The target was a DUF4384 domain-containing protein from Pseudomonadota.

Target sequence: MEKDDTRRAMSYNAAVEAGLEPRTYEFKNVPEGVWAARLDFKVWSNKSAAGHLRCYFTSHADNSRYLLSAFRPTQPGSRRYSPKDDGIDFSQPGLNGQSFLLEVGRTAKGIVSWIGAEFDEDA

Starting minibinder: MKLPVEPGMPRSEKINRMYQMLDDQSDEIVRTSRSREEAYARARAFFEELLGSDAGKYFTPKELDEMQDIFMFFVLEDLAAQ

The predicted pose of the binder on its target:
């Protein structure tokens, strides 16, 4: 019997009581500036009229987890699911596990602003 | 349960489709539950059904553990948004 069966026996509630809380993704306290991260997975959100692609990243610096959103194009051919009009299209297949240099800023009201992304070939 | 993946699918597509199913399921559970306790119980039951499926043919126990953790996070987020 593989040891991983024991791991599956632990319930969500038991994990929380043991201090093994489920890992979460931070979306408000995202670091400003340029930082390297691995794309973990993507989920399409249907909670907004325009729709958007939620991109889940793990920072290489400290393994913290962050959520950044790329908005669905509202016009045919207007732009990709990207922080930039001519940037990386995060809706394309095959990006999971790849590393990126992400640029993040904030608006005047302090709201997270995903500014740019580049492939991080050194990761 | 019917999984949203097939053997010939690229690995990243398999992963993304699983998380999409979990997010969709979280939304349904939270919208149709009468209480936080009911939502948690239904979410747990859904994932137990998933663990009893062919998911182990596609994903490692570590990957499934991660999916469960993140699924419960989806549920918590959806409950908080009500």
């Amino acid at each position: 019997m593989e040891k991983d069966d024991t791991r599956r026996a632990m319930s969500y509630n038991a994990a929380v009581e043991a201090g093994l809380e489920p890992r979460t993704y931070e979306f408000k306290n995202v670091p400003e500036g340029v930082w390297a991260a691995r794309l973990d997975f993507k989920v399409w959100s249907n909670k907004s009229a325009a729709g958007h692609l939620r991109c889940y990243f793990t920072s290489h610096a400290d393994n913290s987890r962050y959520l950044l959103s790329a908005f669905r194009p509202t016009q045919p051919g207007s732009r990709r699911y990207s922080p930039k009009d001519d940037g990386i299209d995060f809706s394309q297949p095959g990006l999971n596990g790849q590393s990126f240099l992400l640029e993040v800023g904030r608006t005047a009201k302090g709201i997270v602003s995903w500014i740019g992304a580049e492939f991080d070939e050194d990761a | 349960m019917k999984l949203p993946v097939e053997p010939g699918m690229p690995r990243s597509e398999k992963i993304n489709r699983m998380y999409q199913m979990l997010d969709d399921q979280s939304d349904e559970i939270v919208r149709t539950s009468r209480s936080r306790e009911e939502a948690y119980a239904r979410a747990r039951a859904f994932f137990e059904e998933l663990l009893g499926s062919d998911a182990g043919k596609y994903f490692t126990p570590k990957e499934l553990d991660e999916m469960q953790d993140i699924f419960m996070f989806f549920v918590l987020e959806d409950l908080a948004a009500q």

All structures and binding changes here were predicted by computation, not measured.

## Candidate 1: Y19F/Q20D

Both changes fell in binder helix 1, where Tyr19 rested against target Phe41, and Gln20 lay against target Trp44 and hydrogen-bonded to its backbone. The variant was predicted to be less able to bind than the starting design, which remained the reference.

It could not be placed reliably on the target. Aspartate lacks glutamine's reach and cannot donate a side-chain hydrogen bond, which may have mattered, but so may the loss of the tyrosine hydroxyl.

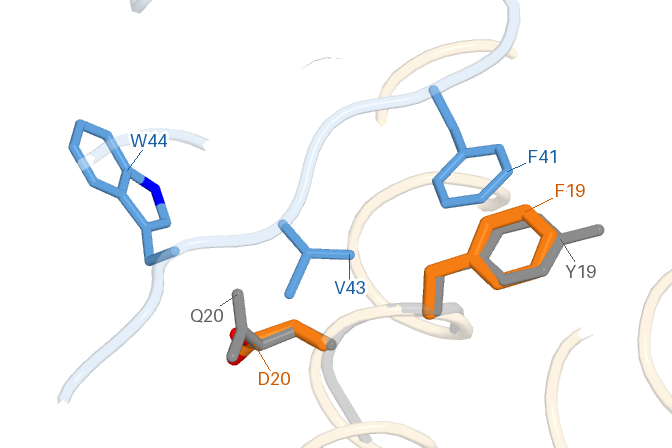
Y19F/Q20D overlaid on the reference pose, with old side chains in gray, new ones in orange, and target Phe41, Val43 and Trp44 in blue. Throughout, dashed lines are the polar contacts of just the one model drawn; the text goes by what most predictions agree on, which may be fewer bonds.

## Candidate 2: D23E/E77F

Binder Asp23, in helix 1, touched target Val43 and formed a salt bridge with target Arg54, while Glu77 in helix 4 grazed target Phe27. With D23E/E77F, predicted binding went down.

No dependable pose emerged. The longer acid may have fitted poorly, or replacing Glu77 may have removed useful charge near a basic patch of the target.

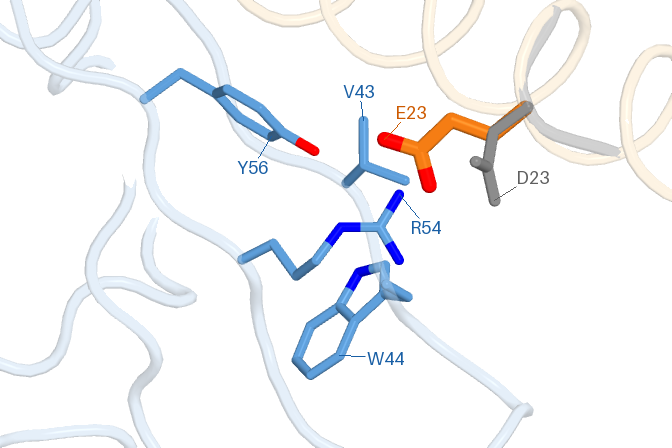
D23E overlaid on the reference pose, beside target Val43, Trp44, Arg54 and Tyr56.

## Candidate 3: Y19L/E66N

Leucine replaced the binder ring that met target Phe41, and asparagine replaced helix 4's Glu66, which only brushed target Arg65. The pair appeared detrimental to modelled binding.

The binder's position became uncertain. Losing either a flat aromatic surface or an acid near an arginine could account for the decline.

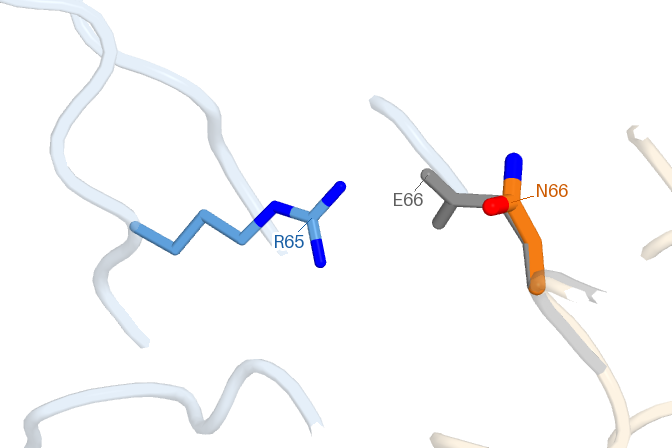
E66N superimposed on the reference pose, near target Arg65.

## Candidate 4: D23N

This change kept the approximate shape of binder Asp23, beside target Val43, but removed the charge that paired with target Arg54. The variant was predicted to be about as able to bind as the reference, and was not carried forward.

Binder Asn23 still met target Val43 but lost the salt bridge. Meanwhile, binder Glu77 paired with target Arg54, and binder Leu76 settled against target Pro22. One acid seems to have covered for another.

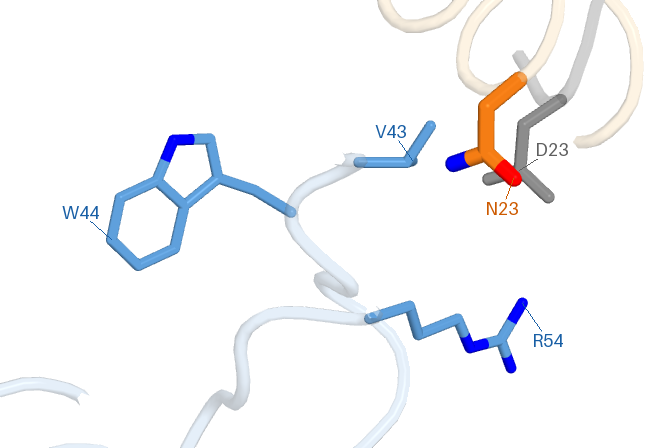
D23N beside target Val43, Trp44 and Arg54.

## Candidate 5: Y19H/E77R

Binder Tyr19, against target Phe41, became a smaller, more polar ring, and binder Glu77, at the edge of target Phe27, had its charge reversed. Computed binding fell.

There was no trustworthy pose to inspect. An arginine near target Lys47 and Arg54 could have been repelled, and histidine may have been a poorer partner for target Phe41.

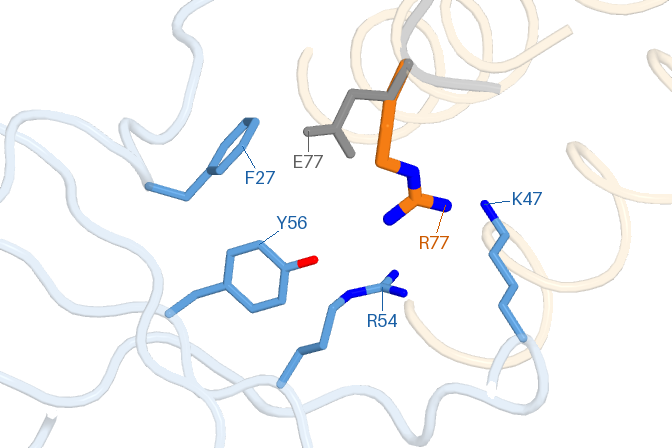
E77R overlaid on the reference pose, among target Phe27, Lys47, Arg54 and Tyr56.

## Candidate 6: R44E/D69N

Arg44 in binder helix 2 skimmed target Ser11 and Asn13, and Asp69 in helix 4 skimmed target Pro22 and Arg23. Reversing the first charge and neutralizing the second appeared harmful to predicted binding.

The complex was left poorly defined, and such faint original contacts do not explain why.

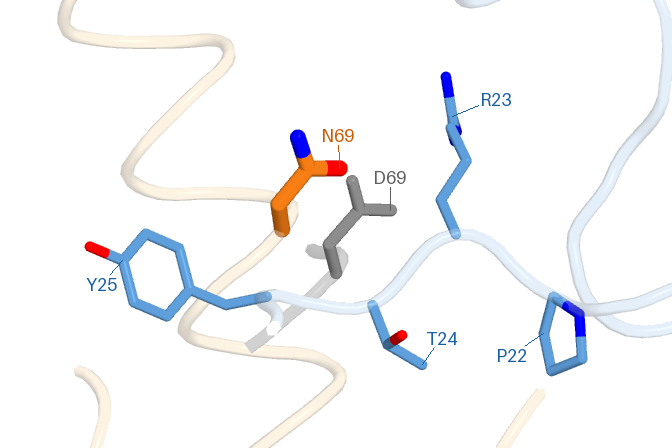
D69N near target Pro22, Arg23, Thr24 and Tyr25.

## Candidate 7: K62E/F73Q

In binder helix 4, Lys62 had no consistent partner on the target, while Phe73 lay across Thr24 and Tyr25 of a target loop. K62E/F73Q was predicted to leave the binder better able to bind, and it became the reference.

Binder Gln73 stayed against target Thr24 and added a hydrogen bond to the backbone of target Tyr25. Binder Glu62 found no lasting contact, and binder Phe74 eased away from target Phe41. Loops often expose backbone groups that an amide can satisfy, so the new bond is a plausible cause, although neither change was tested alone.

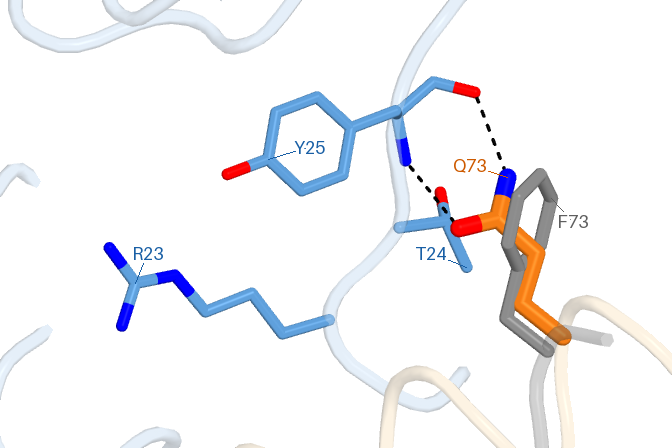
F73Q against target Arg23, Thr24 and Tyr25.

## Candidate 8: E66V

In the new reference, binder Glu66 formed a salt bridge with target Arg65. With valine in its place, predicted binding dropped sharply.

No reliable placement was found. Valine cannot pair with arginine and is less comfortable in a helix, so it may have cost both the bridge and some local stability.

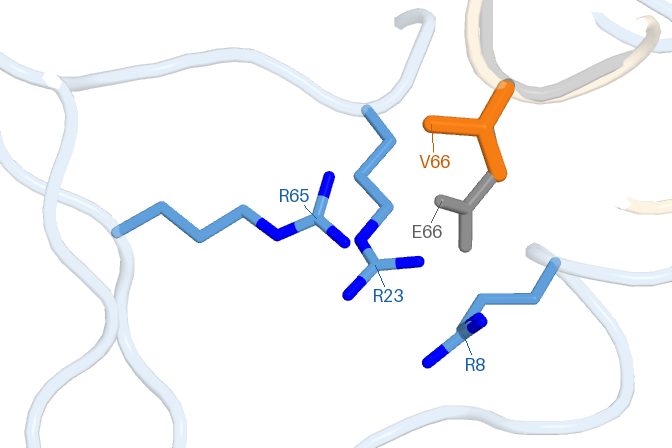
E66V overlaid on the reference pose, near target Arg8, Arg23 and Arg65.

## Candidate 9: F74I

Phe74 in binder helix 4 now made only glancing contact with target Phe41, Val43, Arg54 and Tyr56. Swapping it for isoleucine appeared highly detrimental to computed binding.

The binder had no clear position on the target. Both side chains are hydrophobic, which suggests that the ring's size and shape mattered more than its light contacts implied.

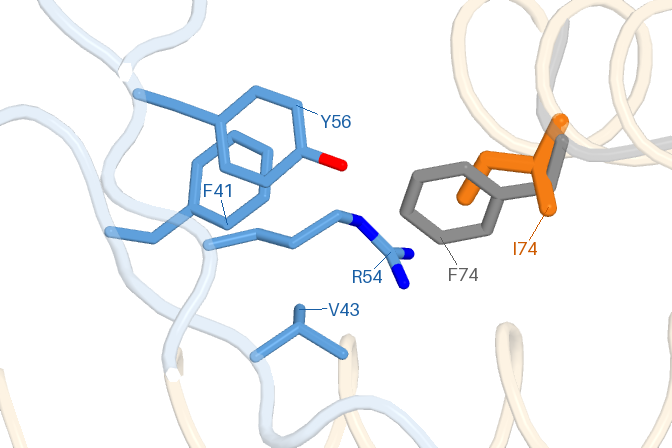
F74I superimposed on the reference pose, among target Phe41, Val43, Arg54 and Tyr56.

## Candidate 10: Q20N

Binder Gln20 leaned on target Trp44 and bonded to its backbone. Asparagine offered the same amide on a side chain one carbon shorter. The variant was predicted to be far less able to bind.

Its pose was too uncertain to read, but the likely problem was reach. Hydrogen bonds tolerate little change in distance, and the backbone of a target strand cannot easily move closer.

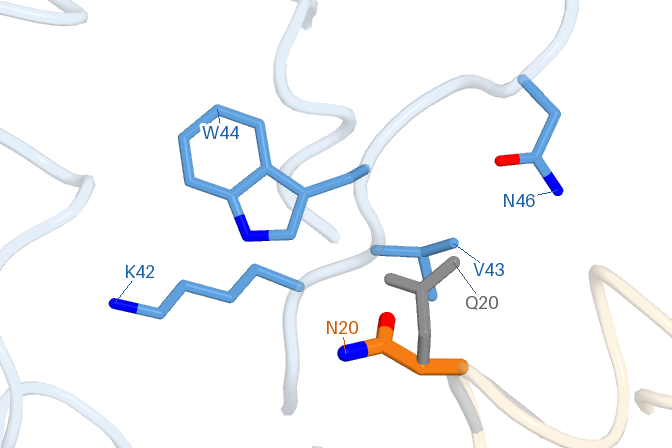
Q20N overlaid on the reference pose, beside target Lys42, Val43, Trp44 and Asn46.

## Candidate 11: Y19T/R44N

Small polar residues replaced binder Tyr19, which sat on target Phe41, and binder Arg44, which just reached target Asn13. Modelled binding went down steeply.

No convincing complex formed. Threonine could hardly cover target Phe41 as a ring did, though the change at binder position 44 may share the blame.

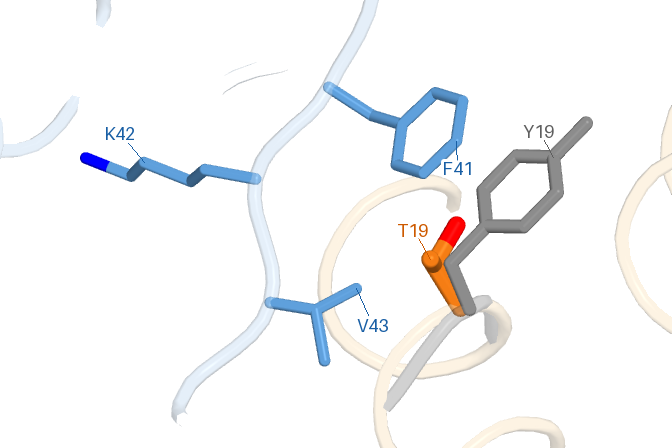
Y19T overlaid on the reference pose, facing target Phe41, Lys42 and Val43.

## Candidate 12: D24N/F74Y

Asp24 in binder helix 1, which grazed target Asn46, lost its charge. Binder Phe74, loosely bordered by target Phe41, Val43, Arg54 and Tyr56, gained a hydroxyl. The combination appeared very damaging to predicted binding.

The binding arrangement was unresolved. The hydroxyl may have lacked room or a hydrogen-bond partner, but its effect cannot be separated from that of D24N.

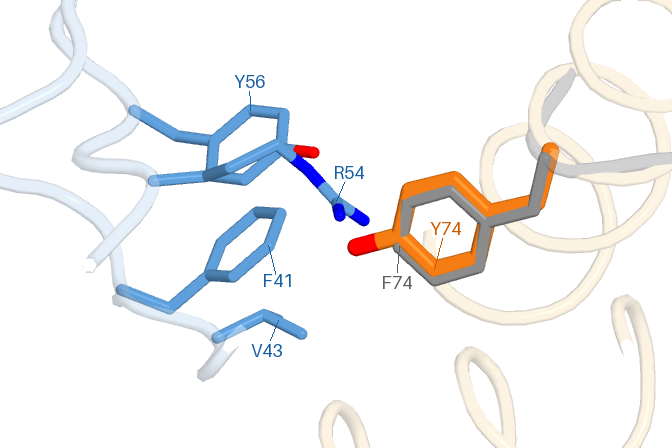
F74Y superimposed on the reference pose, with target Phe41, Val43, Arg54 and Tyr56.

## Candidate 13: N16D/Q73F

Asn16 in binder helix 1 lay against target Lys42, hydrogen-bonding to its backbone and to target Asn96. It became aspartate, while binder Gln73, on target Thr24 and Tyr25, reverted to phenylalanine. The variant was expected to bind less well than the reference.

Binder Asp16 kept the old contacts and added a salt bridge to target Lys42. Binder Phe73 still touched the loop but lost the backbone hydrogen bond. That loss may have outweighed the new bridge, or partly burying a charge at position 16 may have carried its own cost.

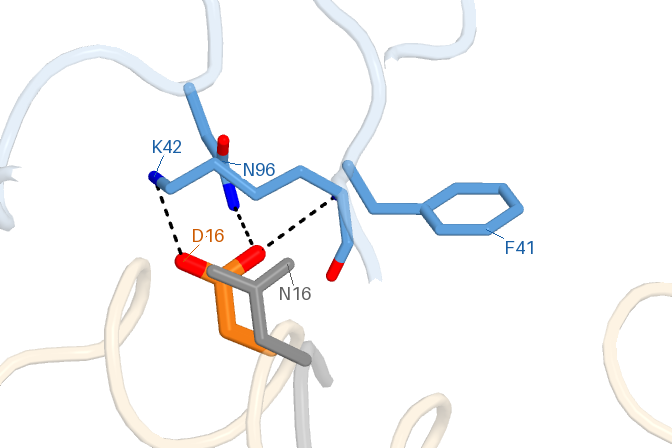
N16D beside target Phe41, Lys42 and Asn96.

## Candidate 14: D69E

Binder Asp69, now lightly touching target Met10, Ser11, Tyr12 and Arg23, was lengthened by one carbon. D69E appeared unfavorable for computed binding.

Binder Glu69 held no persistent contact with the target, although binder Asp23 picked up a salt bridge to target Lys47. The shorter acid may have fitted this edge better, but the contacts give no firm explanation.

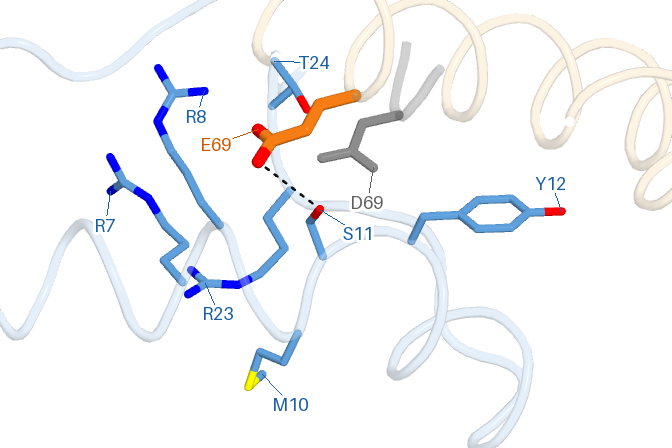
D69E with nearby target residues, including Met10, Ser11, Tyr12 and Arg23.

## Candidate 15: I70V

Ile70 in binder helix 4 nestled against target Tyr25 and Phe41, and valine trimmed it by one carbon. The variant was predicted to be better able to bind, so I70V joined K62E/F73Q in the reference.

Binder Val70 touched the same rings. With the partners unchanged the reason is uncertain, but a smaller side chain may have let the helix sit more comfortably.

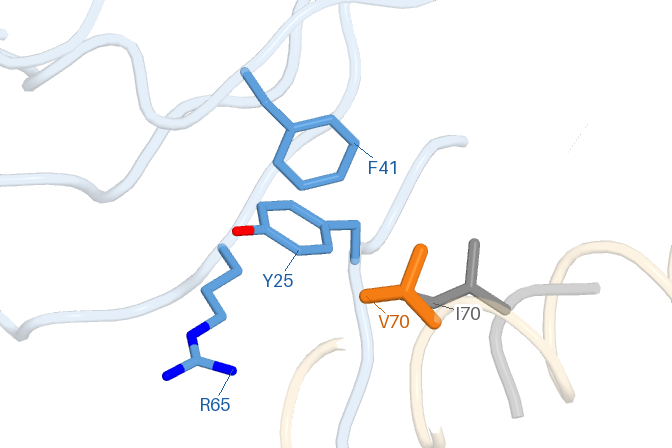
I70V with target Tyr25, Phe41 and Arg65.

## Candidate 16: Y19D/E66V

An acid replaced binder Tyr19 next to target Phe41, and valine replaced binder Glu66, the salt-bridge partner of target Arg65. Predicted binding fell a long way.

No pose could be trusted. E66V had already been costly alone, so this says little about Y19D, although a charge is generally a poor match for a hydrophobic ring.

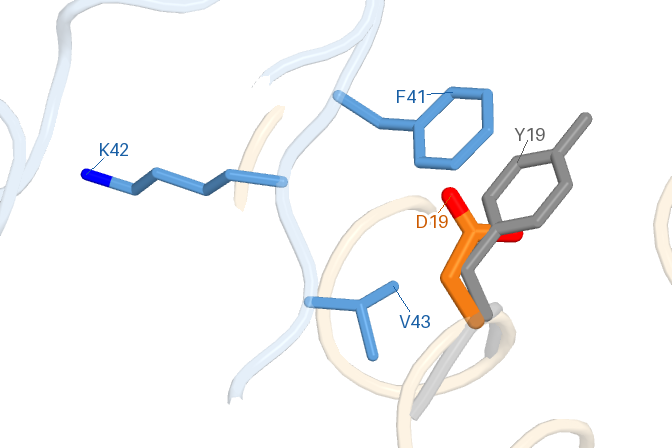
Y19D overlaid on the reference pose, next to target Phe41, Lys42 and Val43.

## Candidate 17: L76I

Leu76 in binder helix 4 had no regular contact with the target, and isoleucine moved its branch point closer to the backbone. L76I appeared strongly detrimental to modelled binding.

Yet binder Ile76 gained contacts with target Tyr12, Glu21 and Pro22, which leaves the drop unexplained. Branching next to the backbone may have strained or shifted the helix.

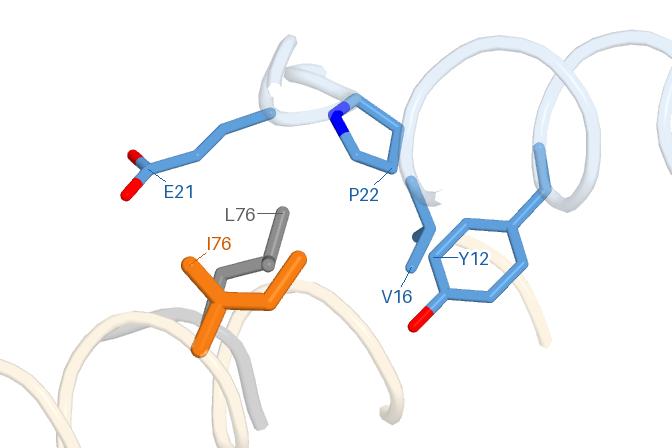
L76I among target Tyr12, Val16, Glu21 and Pro22.

## Candidate 18: S12D/D78N

Ser12 in binder helix 1 rested on target Asn96, and Asp78 in helix 4 formed a salt bridge with target Lys47. S12D/D78N was predicted to leave the binder better able to bind, and both changes entered the reference.

Binder Asp12 stayed against target Asn96 and added a hydrogen bond to the backbone of target Gly94. Binder Asn78 only brushed target Lys47, which in this design paired with Asp27 of binder helix 1. The new backbone bond may have helped while Asp27 made up for the lost bridge, but neither change was isolated.

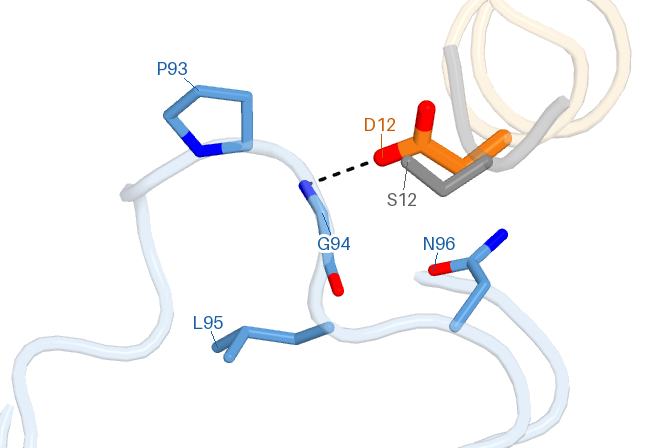
S12D beside target Pro93, Gly94, Leu95 and Asn96.

## What this target wants

The best design carried S12D/K62E/I70V/F73Q/D78N. Its interface was modelled with confidence, and its predicted binding was far better than that of the start.

Final sequence: MKLPVEPGMPRDEKINRMYQMLDDQSDEIVRTSRSREEAYARARAFFEELLGSDAGKYFTPEELDEMQDVFMQFVLENLAAQ

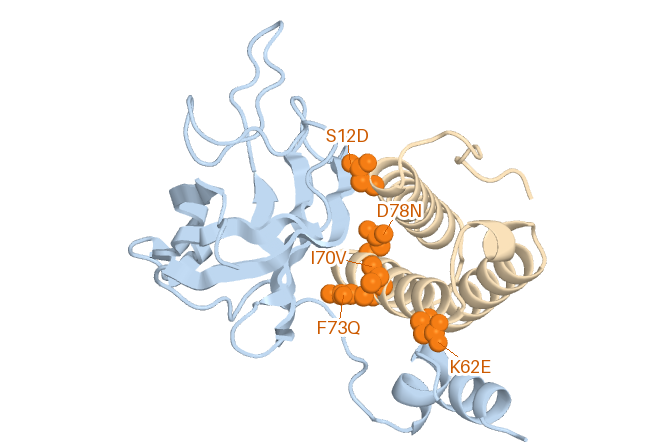
The final complex, with the target in pale blue, the binder in pale orange and side chains that differ from the start as orange spheres.

On binder helix 1, the predictions favored polar side chains able to reach the target's backbone: Asp12 to target Gly94, Asn16 to target Lys42, and Gln20 to target Trp44. They also favored keeping binder Tyr19 against target Phe41, though every replacement came with a second change. Binder Asp23 and Asp27 met target Arg54 and Lys47, and the charge at 23 seemed dispensable when another acid stepped in.

On binder helix 4, they favored an acid at 66 for target Arg65, a compact valine at 70 for target Tyr25 and Phe41, and phenylalanine at 74 beside target Tyr56. Binder Gln73, which arrived together with Glu62, supplied a bond to the backbone of target Tyr25. Binder Met72 and Leu76 provided hydrophobic contact with target Tyr12 in the final model.

The clearest predicted penalties came from shortening binder Gln20, lengthening Asp69, or putting beta-branched residues at 66, 74 or 76. Several of those swaps looked conservative, and some even added contacts, which suggests that exact length and shape matter more to this target than simply touching more of it.